The site on this target, a PqqD family protein from an Elusimicrobiota bacterium, posed a mixed chemical problem. Its strands offered backbone hydrogen bonds alongside basic side chains, while its helical part set acidic and basic groups next to hydrophobic ones. A nanobody binding here had to cover nonpolar surface while finding partners for the polar groups it buried.

Target sequence: MIYNQGMGYKPKKGLAHREIDGSVYIVDAAGSRLHRLNGTGSFIWKNLASGKTPGSIAAALRKEFEVSGEEASADTEDFIRELEKAGLVEEK

Starting nanobody: EVKLVESGGGLVQPGGSLRLSCAASGSISRFYKMGWYRQTPGKQRDLVADIGKSLMTSYGDSVKGRFTISRDNTKNTVYLQMNSLKPEDTAVYYCYGVDDDDNRYWGQGTQVTVSS

Predicted starting complex, target first:
């Protein structure tokens, strides 16, 4: 059983998003805002959108950005929390 | 009580630029999000821009493409670079921060006036 993470997180329904020059942009119509993610954040977002779990994303982040496994896990968890506080993701 | 200190406001001609600064009395790392709202008399505060610990940036619709928010942890300061300023950007600009308990902290505001 996946503790605390349940089935993971997914982008909130109805958000438009698009990648431009390696950065993901998210149109948050309800908040009248445009969010821009950096390279690491864009990588995490795209993997969430494709249904990957936080653990799988951290493993992929470690390889893609050549960071330690602990850094990858912390960065992934921190960013998902930030997305949740911004109302851009929801638990599955 | 946390104190946020704004600077860099003033009078500028249309098409000009200004850079606003905001420093927290403690480390800005205590805030998961910092940024700016603006307010004209008689209206609600509008989001201008904010930036998180992950460097995710968010911009209100009226300023996207013209304003850039950035974060300098070594100077404990968040900056708002304001380019291509319009008379409609005239407002009091308030720095704000949000801590991990979702408490919001506000500065006292700095006036930006865009006029010939």
């Amino acid at each position: 059983m996946i503790y605390n993470q349940g089935m993971g997180y997914k982008p909130k329904k109805g958000l438009a998003h698009r990648e431009i020059d390696g950065s993901v942009y998210i149109v948050d119509a309800a908040g009248s805002r445009l969010h821009r993610l950096n390279g690491t954040g864009s990588f995490i977002w795209k993997n969430l959108a494709s249904g990957k779990t936080p653990g799988s994303i951290a493993a992929a982040l470690r390889k893609e950005f050549e960071v330690s496994g602990e850094e990858a896990s912390a960065d992934t968890e921190d960013f998902i929390r930030e997305l949740e506080k911004a109302g851009l993701v929801e638990e599955k | 009580e946390v104190k946020l200190v704004e600077s860099g406001g003033g009078l500028v001609q249309p098409g000009g630029s200004l850079r606003l600064s905001c420093a927290a009395s403690g480390s800005i790392s205590r805030f998961y999000k910092m940024g700016w709202y603006r307010q004209t008399p008689g209206k609600q505060r509008d989001l201008v821009a904010d930036i998180g610990k992950s460097l995710m940036t968010s911009y209100g619709d009226s300023v996207k493409g013209r304003f850039t928010i950035s974060r300098d942890n070594t100077k404990n300061t968040v900056y708002l670079q304001m380019n291509s300023l319009k008379p409609e950007d005239t407002a009091v600009y308030y720095c704000y921060g949000v801590d991990d308990d979702d408490n919001r902290y506000w500065g006292q505001g700095t006036q930006v006036t865009v006029s010939s």

Residues are numbered sequentially along each chain, without an antibody numbering scheme. All structures and effects described here came from computation, and none was measured experimentally.

At the start, the nanobody's CDR2 made most of the contacts. Its Thr57 and Tyr59 paired backbones with target Arg36 and Leu34, while Ser54 and Met56 reached target Phe79 and Glu82. In CDR3, Asp102 formed a salt bridge with target Lys85. Each step mutated the incumbent, the best nanobody so far, and was compared with it.

## Step 1: positions 54 and 56

Ser54Asn and Met56Asn together, both in CDR2, ranked far worse, and no reliable pose emerged. Ser54 had hydrogen-bonded to target Asn38 and Glu82, and Met56 had rested against target Leu37, Phe79 and Glu82. A short amide probably suited that largely hydrophobic patch poorly, but the two effects could not be separated.

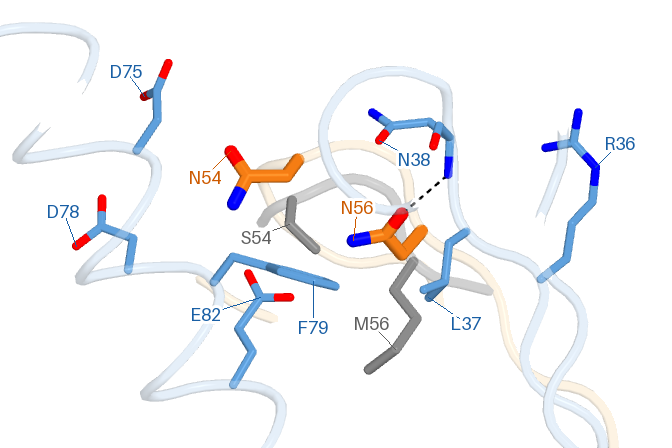
Ser54Asn and Met56Asn near target Leu37, Asn38, Phe79 and Glu82, with old side chains gray, new ones orange and target residues blue. The close-ups each come from a single predicted structure, whose polar contacts are dashed; the discussion ignores those that don't recur across predictions.

## Step 2: position 58

Ser58Gly, in CDR2, decreased predicted affinity. The serine had both packed against and hydrogen-bonded to target His35, whereas glycine only grazed His35 and Leu34. A new contact between binder Met56 and target Leu83 apparently did not make up for the missing side chain.

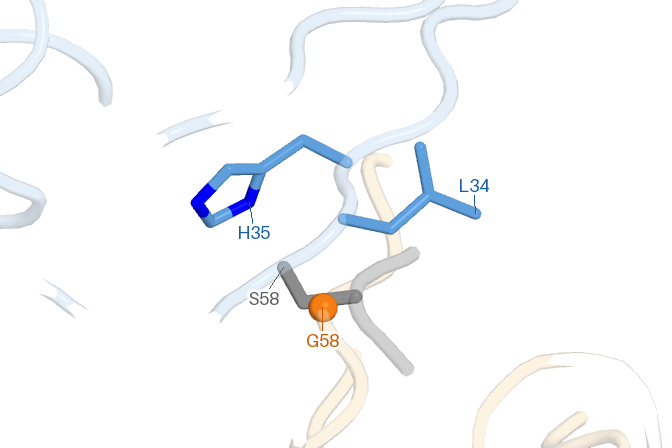
Ser58Gly beside target Leu34 and His35.

## Step 3: position 58

Ser58Ala also ranked worse. Alanine kept the packing on target His35, and binder Met56 again reached target Leu83, but the hydrogen bond was gone. Since alanine is serine without its hydroxyl, the comparison suggested that this group mattered.

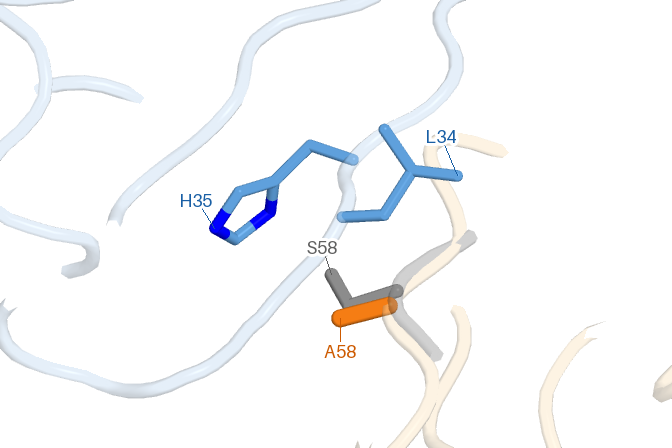
Ser58Ala with target Leu34 and His35.

## Step 4: position 52

Gly52Leu, in CDR2, left predicted affinity essentially unchanged, so the incumbent stayed. Glycine had scarcely reached target Glu82, and leucine packed against it. There seemed to be room for a side chain, but a hydrocarbon offered a carboxylate no polar partner.

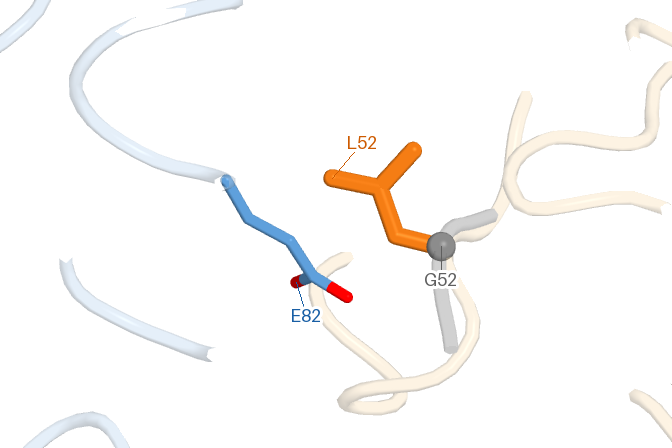
Gly52Leu next to target Glu82.

## Step 5: position 100

Asp100Phe, in CDR3, was expected to reduce affinity. The aspartate had only brushed target Lys85. Phenylalanine packed on target Arg81 and hydrogen-bonded to it through the backbone, while binder Lys53 gained a salt bridge with target Asp78. These gains did not explain the result, though losing a negative charge near basic residues may have contributed.

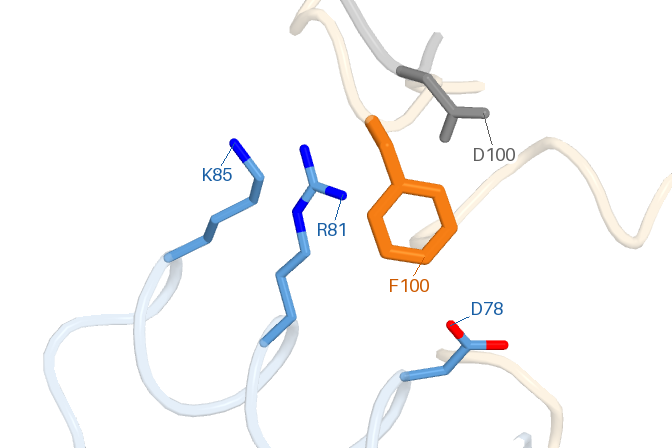
Asp100Phe with target Asp78, Arg81 and Lys85.

## Step 6: positions 53 and 58

With Lys53Arg and Ser58Thr, both in CDR2, predicted affinity increased, and the pair entered the incumbent. Arginine, like the lysine before it, made only marginal contact with target Glu82. Threonine kept the hydrogen bond and packing with target His35 and added packing on target Arg33. Its extra methyl group was a plausible cause, although neither mutation was tested alone.

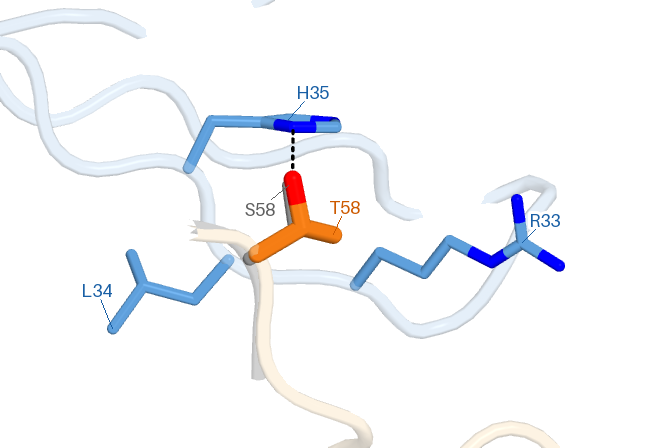
Ser58Thr beside target Arg33, Leu34 and His35.

## Step 7: positions 53 and 57

Combining Arg53His with Thr57Pro ranked far worse and left the binding mode uncertain. Arg53 had been peripheral, but Thr57 had paired its backbone with that of target Arg36. Proline lacks an amide hydrogen and constrains the chain, so it may have disrupted this pairing. A role for the histidine could not be excluded.

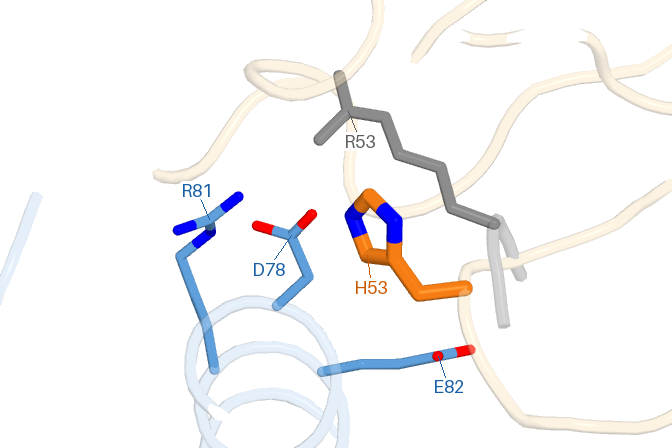
Arg53His near target Asp78, Arg81 and Glu82.

## Step 8: position 102

Predicted affinity fell sharply with Asp102Tyr. Tyrosine still lay against target Lys85, but the aspartate's salt bridge was lost. This part of CDR3 appeared to need a complementary charge, for which aromatic packing was a poor substitute.

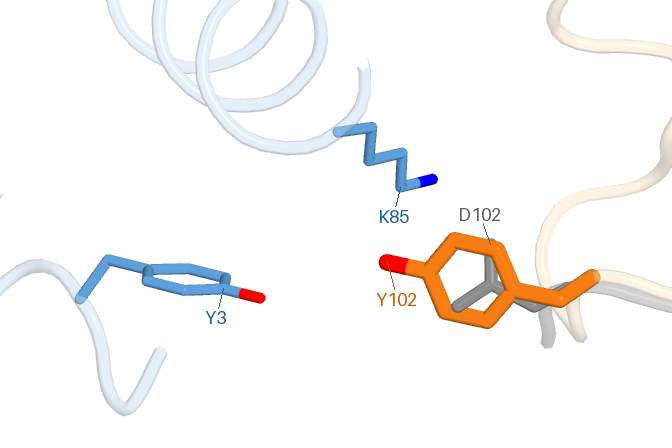
Asp102Tyr with target Tyr3 and Lys85.

## Step 9: position 54

Ser54Asp ranked far below the incumbent, with no dependable model of the complex. Serine had hydrogen-bonded to target Glu82 and packed on target Phe79. Aspartate would have placed a negative charge beside that glutamate, probably exchanging a hydrogen bond for repulsion.

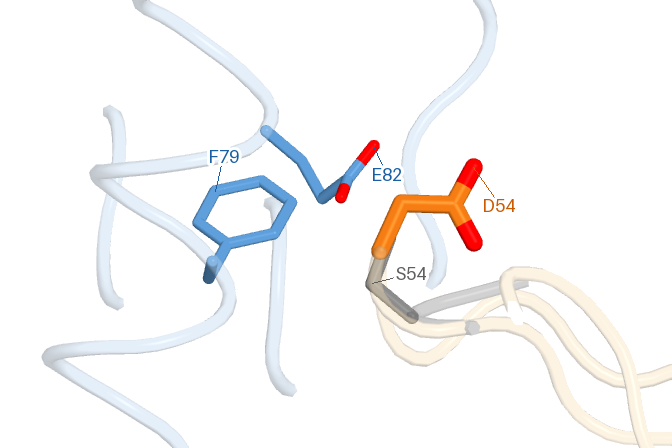
Ser54Asp near target Phe79 and Glu82.

## Step 10: position 58

Thr58Leu was expected to reduce affinity greatly, and the nanobody could not be placed with confidence. Threonine had fitted against target Arg33 and His35 while hydrogen-bonding to the latter. Leucine, like alanine, lacked the hydroxyl, and its greater bulk may also have crowded the strand.

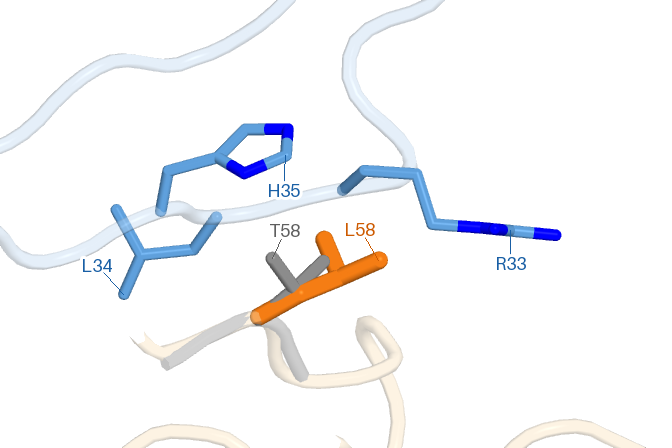
Thr58Leu with target Arg33, Leu34 and His35.

## Step 11: position 54

Ser54Asn, this time alone, ranked worse. Asparagine retained side-chain hydrogen bonding to target Glu82 and added a bond to target Asp78. However, its backbone no longer bonded to Glu82, and binder Met56 lost its packing on target Phe79. The larger residue seemed to unsettle the local fit, though less severely than its charged counterpart, aspartate.

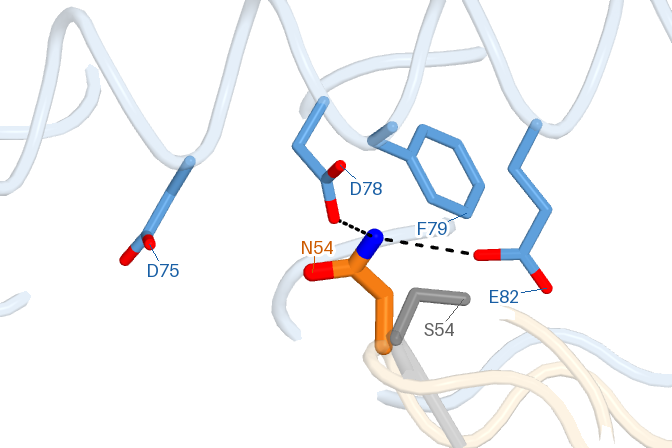
Ser54Asn among target Asp75, Asp78, Phe79 and Glu82.

## Step 12: position 57

Thr57Ser made no appreciable difference to the ranking and was not kept. Both residues paired with target Arg36 through the backbone, so threonine's methyl group apparently contributed little.

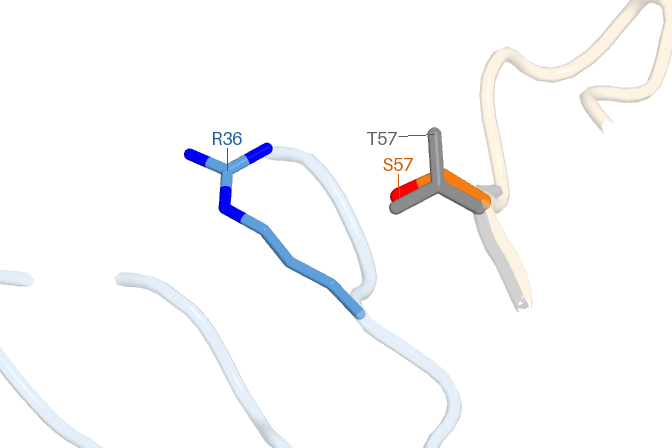
Thr57Ser beside target Arg36.

## Step 13: position 56

A large decrease in predicted affinity followed Met56Trp, and no trustworthy pose was found. In the incumbent, methionine had nestled among target Leu37, Phe79, Glu82 and Leu88. Tryptophan is also hydrophobic, but its broad, rigid rings probably could not fit where a slender, flexible chain had.

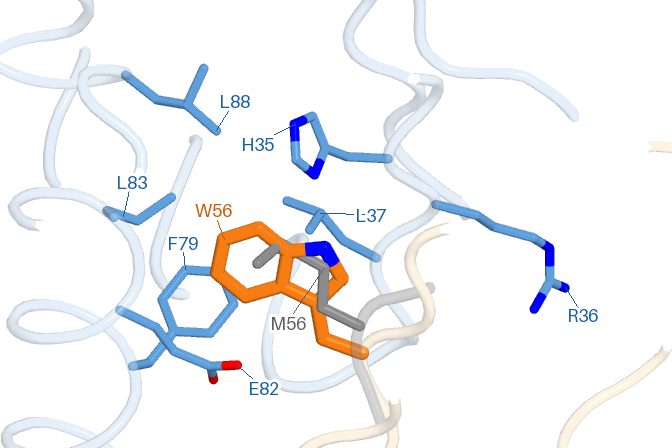
Met56Trp near target Leu37, Phe79, Glu82, Leu83 and Leu88.

## Step 14: position 52

Gly52Thr was expected to enhance affinity and was carried forward. Where glycine had hardly met target Glu82, threonine both packed against it and hydrogen-bonded to it, although binder Ser54 lost its backbone bond to target Asn38. Leucine had supplied packing alone without benefit in an earlier incumbent, which pointed to the hydroxyl as the useful addition.

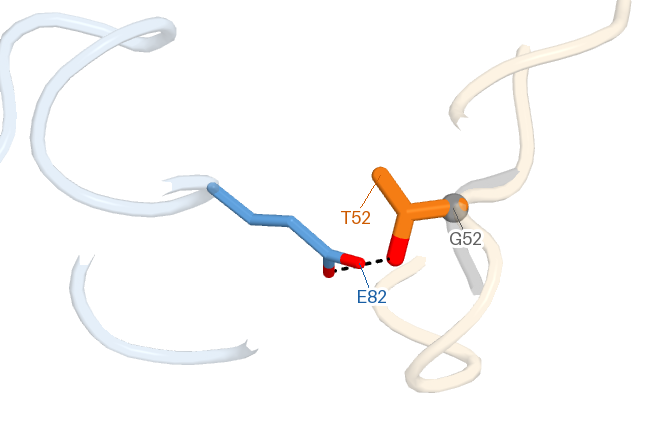
Gly52Thr next to target Glu82.

## Step 15: positions 53 and 56

Arg53Tyr with Met56Asn ranked far worse and yielded no convincing pose. Arg53 had been at the fringe of target Glu82, whereas Met56 had packed on target Leu37, Phe79 and Glu82. As in step 1, losing methionine's nonpolar contact was a likely cause, but Met56Asn was never tested by itself.

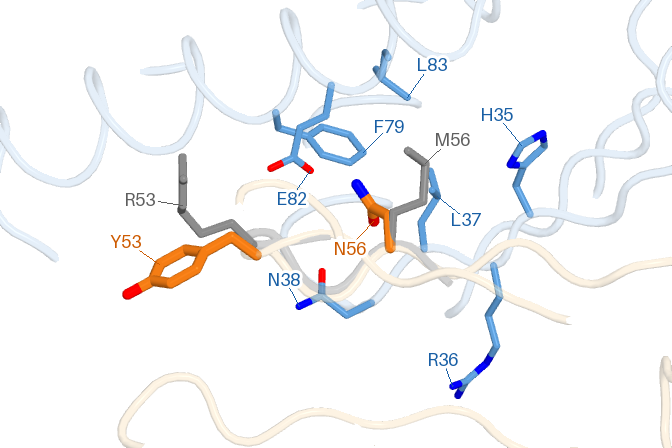
Arg53Tyr and Met56Asn, laid onto the earlier design's pose, near target Leu37, Phe79 and Glu82.

## Step 16: position 57

Thr57Glu increased predicted affinity, and this variant became the incumbent. Glutamate preserved the backbone pairing with target Arg36 and added packing and a salt bridge with the same residue. Its length and negative charge apparently let it engage the arginine side chain, which neither threonine nor serine had done.

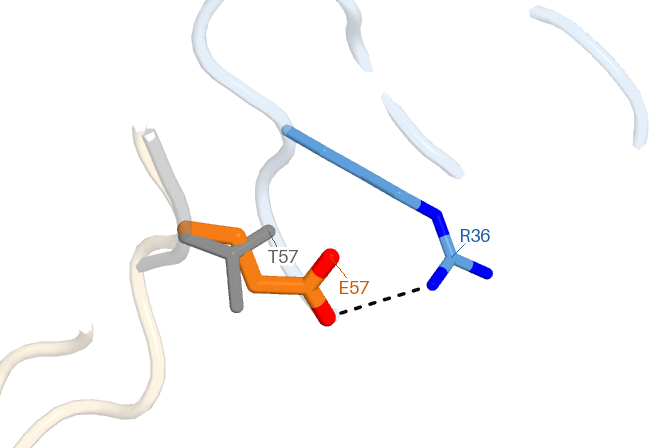
Thr57Glu beside target Arg36.

## Step 17: position 55

The ranking held about level with Leu55Asn, in CDR2, and leucine was retained. It had only skimmed target Arg36 and Asn38, while asparagine packed on Asn38 without forming a hydrogen bond. That modest contact seemed to count for little.

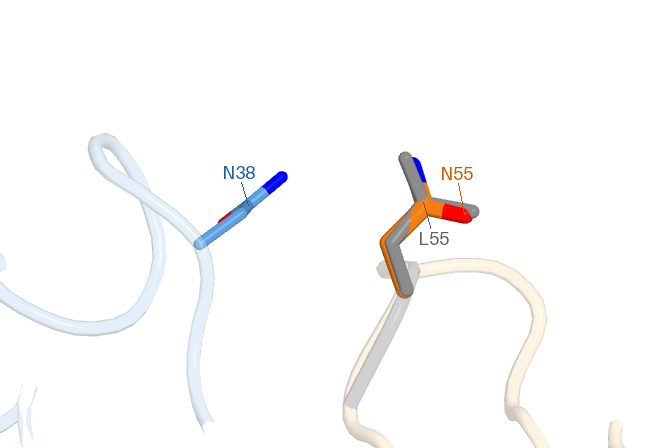
Leu55Asn next to target Asn38.

## Step 18: position 32

Tyr32Ala, in CDR1, had little effect on predicted affinity and was not adopted. Tyrosine had packed on target Lys85, whereas alanine made only a glancing contact with target Glu82. The ring's packing therefore appeared dispensable, unlike the salt bridge from binder Asp102 to the same lysine.

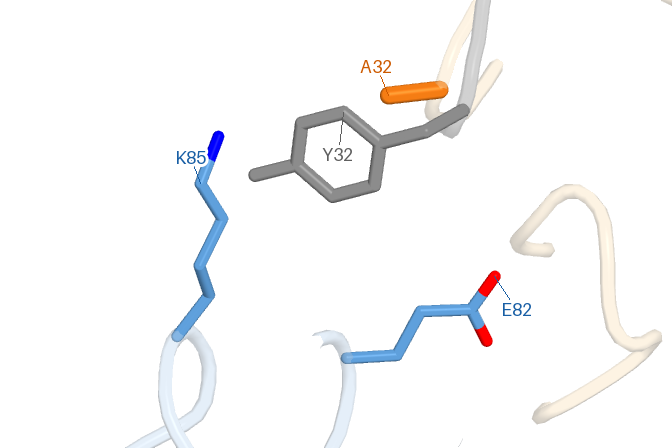
Tyr32Ala with target Glu82 and Lys85.

## The resulting nanobody

The best design overall was the incumbent from step 16, carrying Gly52Thr, Lys53Arg, Thr57Glu and Ser58Thr, all in CDR2. It ranked far better than the start, and its interface was predicted with confidence.

Final sequence: EVKLVESGGGLVQPGGSLRLSCAASGSISRFYKMGWYRQTPGKQRDLVADITRSLMETYGDSVKGRFTISRDNTKNTVYLQMNSLKPEDTAVYYCYGVDDDDNRYWGQGTQVTVSS

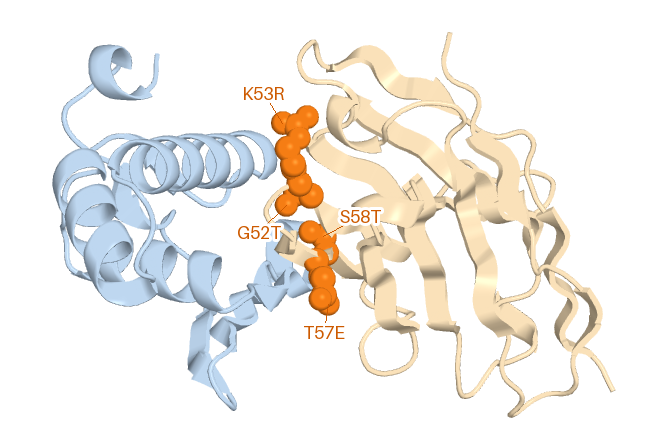
The whole final complex, with the target pale blue, the nanobody pale orange and the side chains that differ from the start as orange spheres.

## What the predictions favored

Along the target strand, the predictions favored a binder that kept its backbone pairing at positions 57 and 59, supported by framework contacts from Leu47, Asp61 and Lys64. Position 57 did best with glutamate opposite target Arg36, and position 58 with a small hydroxyl-bearing side chain against target His35.

On the helical side, they favored hydroxyls facing target Glu82, from binder Thr52 and Ser54. Position 56 was best left as a flexible, hydrophobic methionine against target Leu37, Phe79 and Leu83, and position 102 as an acid paired with target Lys85. Binder positions 32 and 55 tolerated the substitutions tried.

The predictions argued against an acid or amide at binder position 54, bulky replacements at 56 or 58, loss of the hydroxyl at 58, and aromatic rings in place of the aspartates at 100 and 102. Asparagine at 56 and proline at 57 were also suspect, though seen only alongside other mutations. Overall, added contact tended to help when it preserved the existing fit and came with a hydrogen bond or charge matched to the target.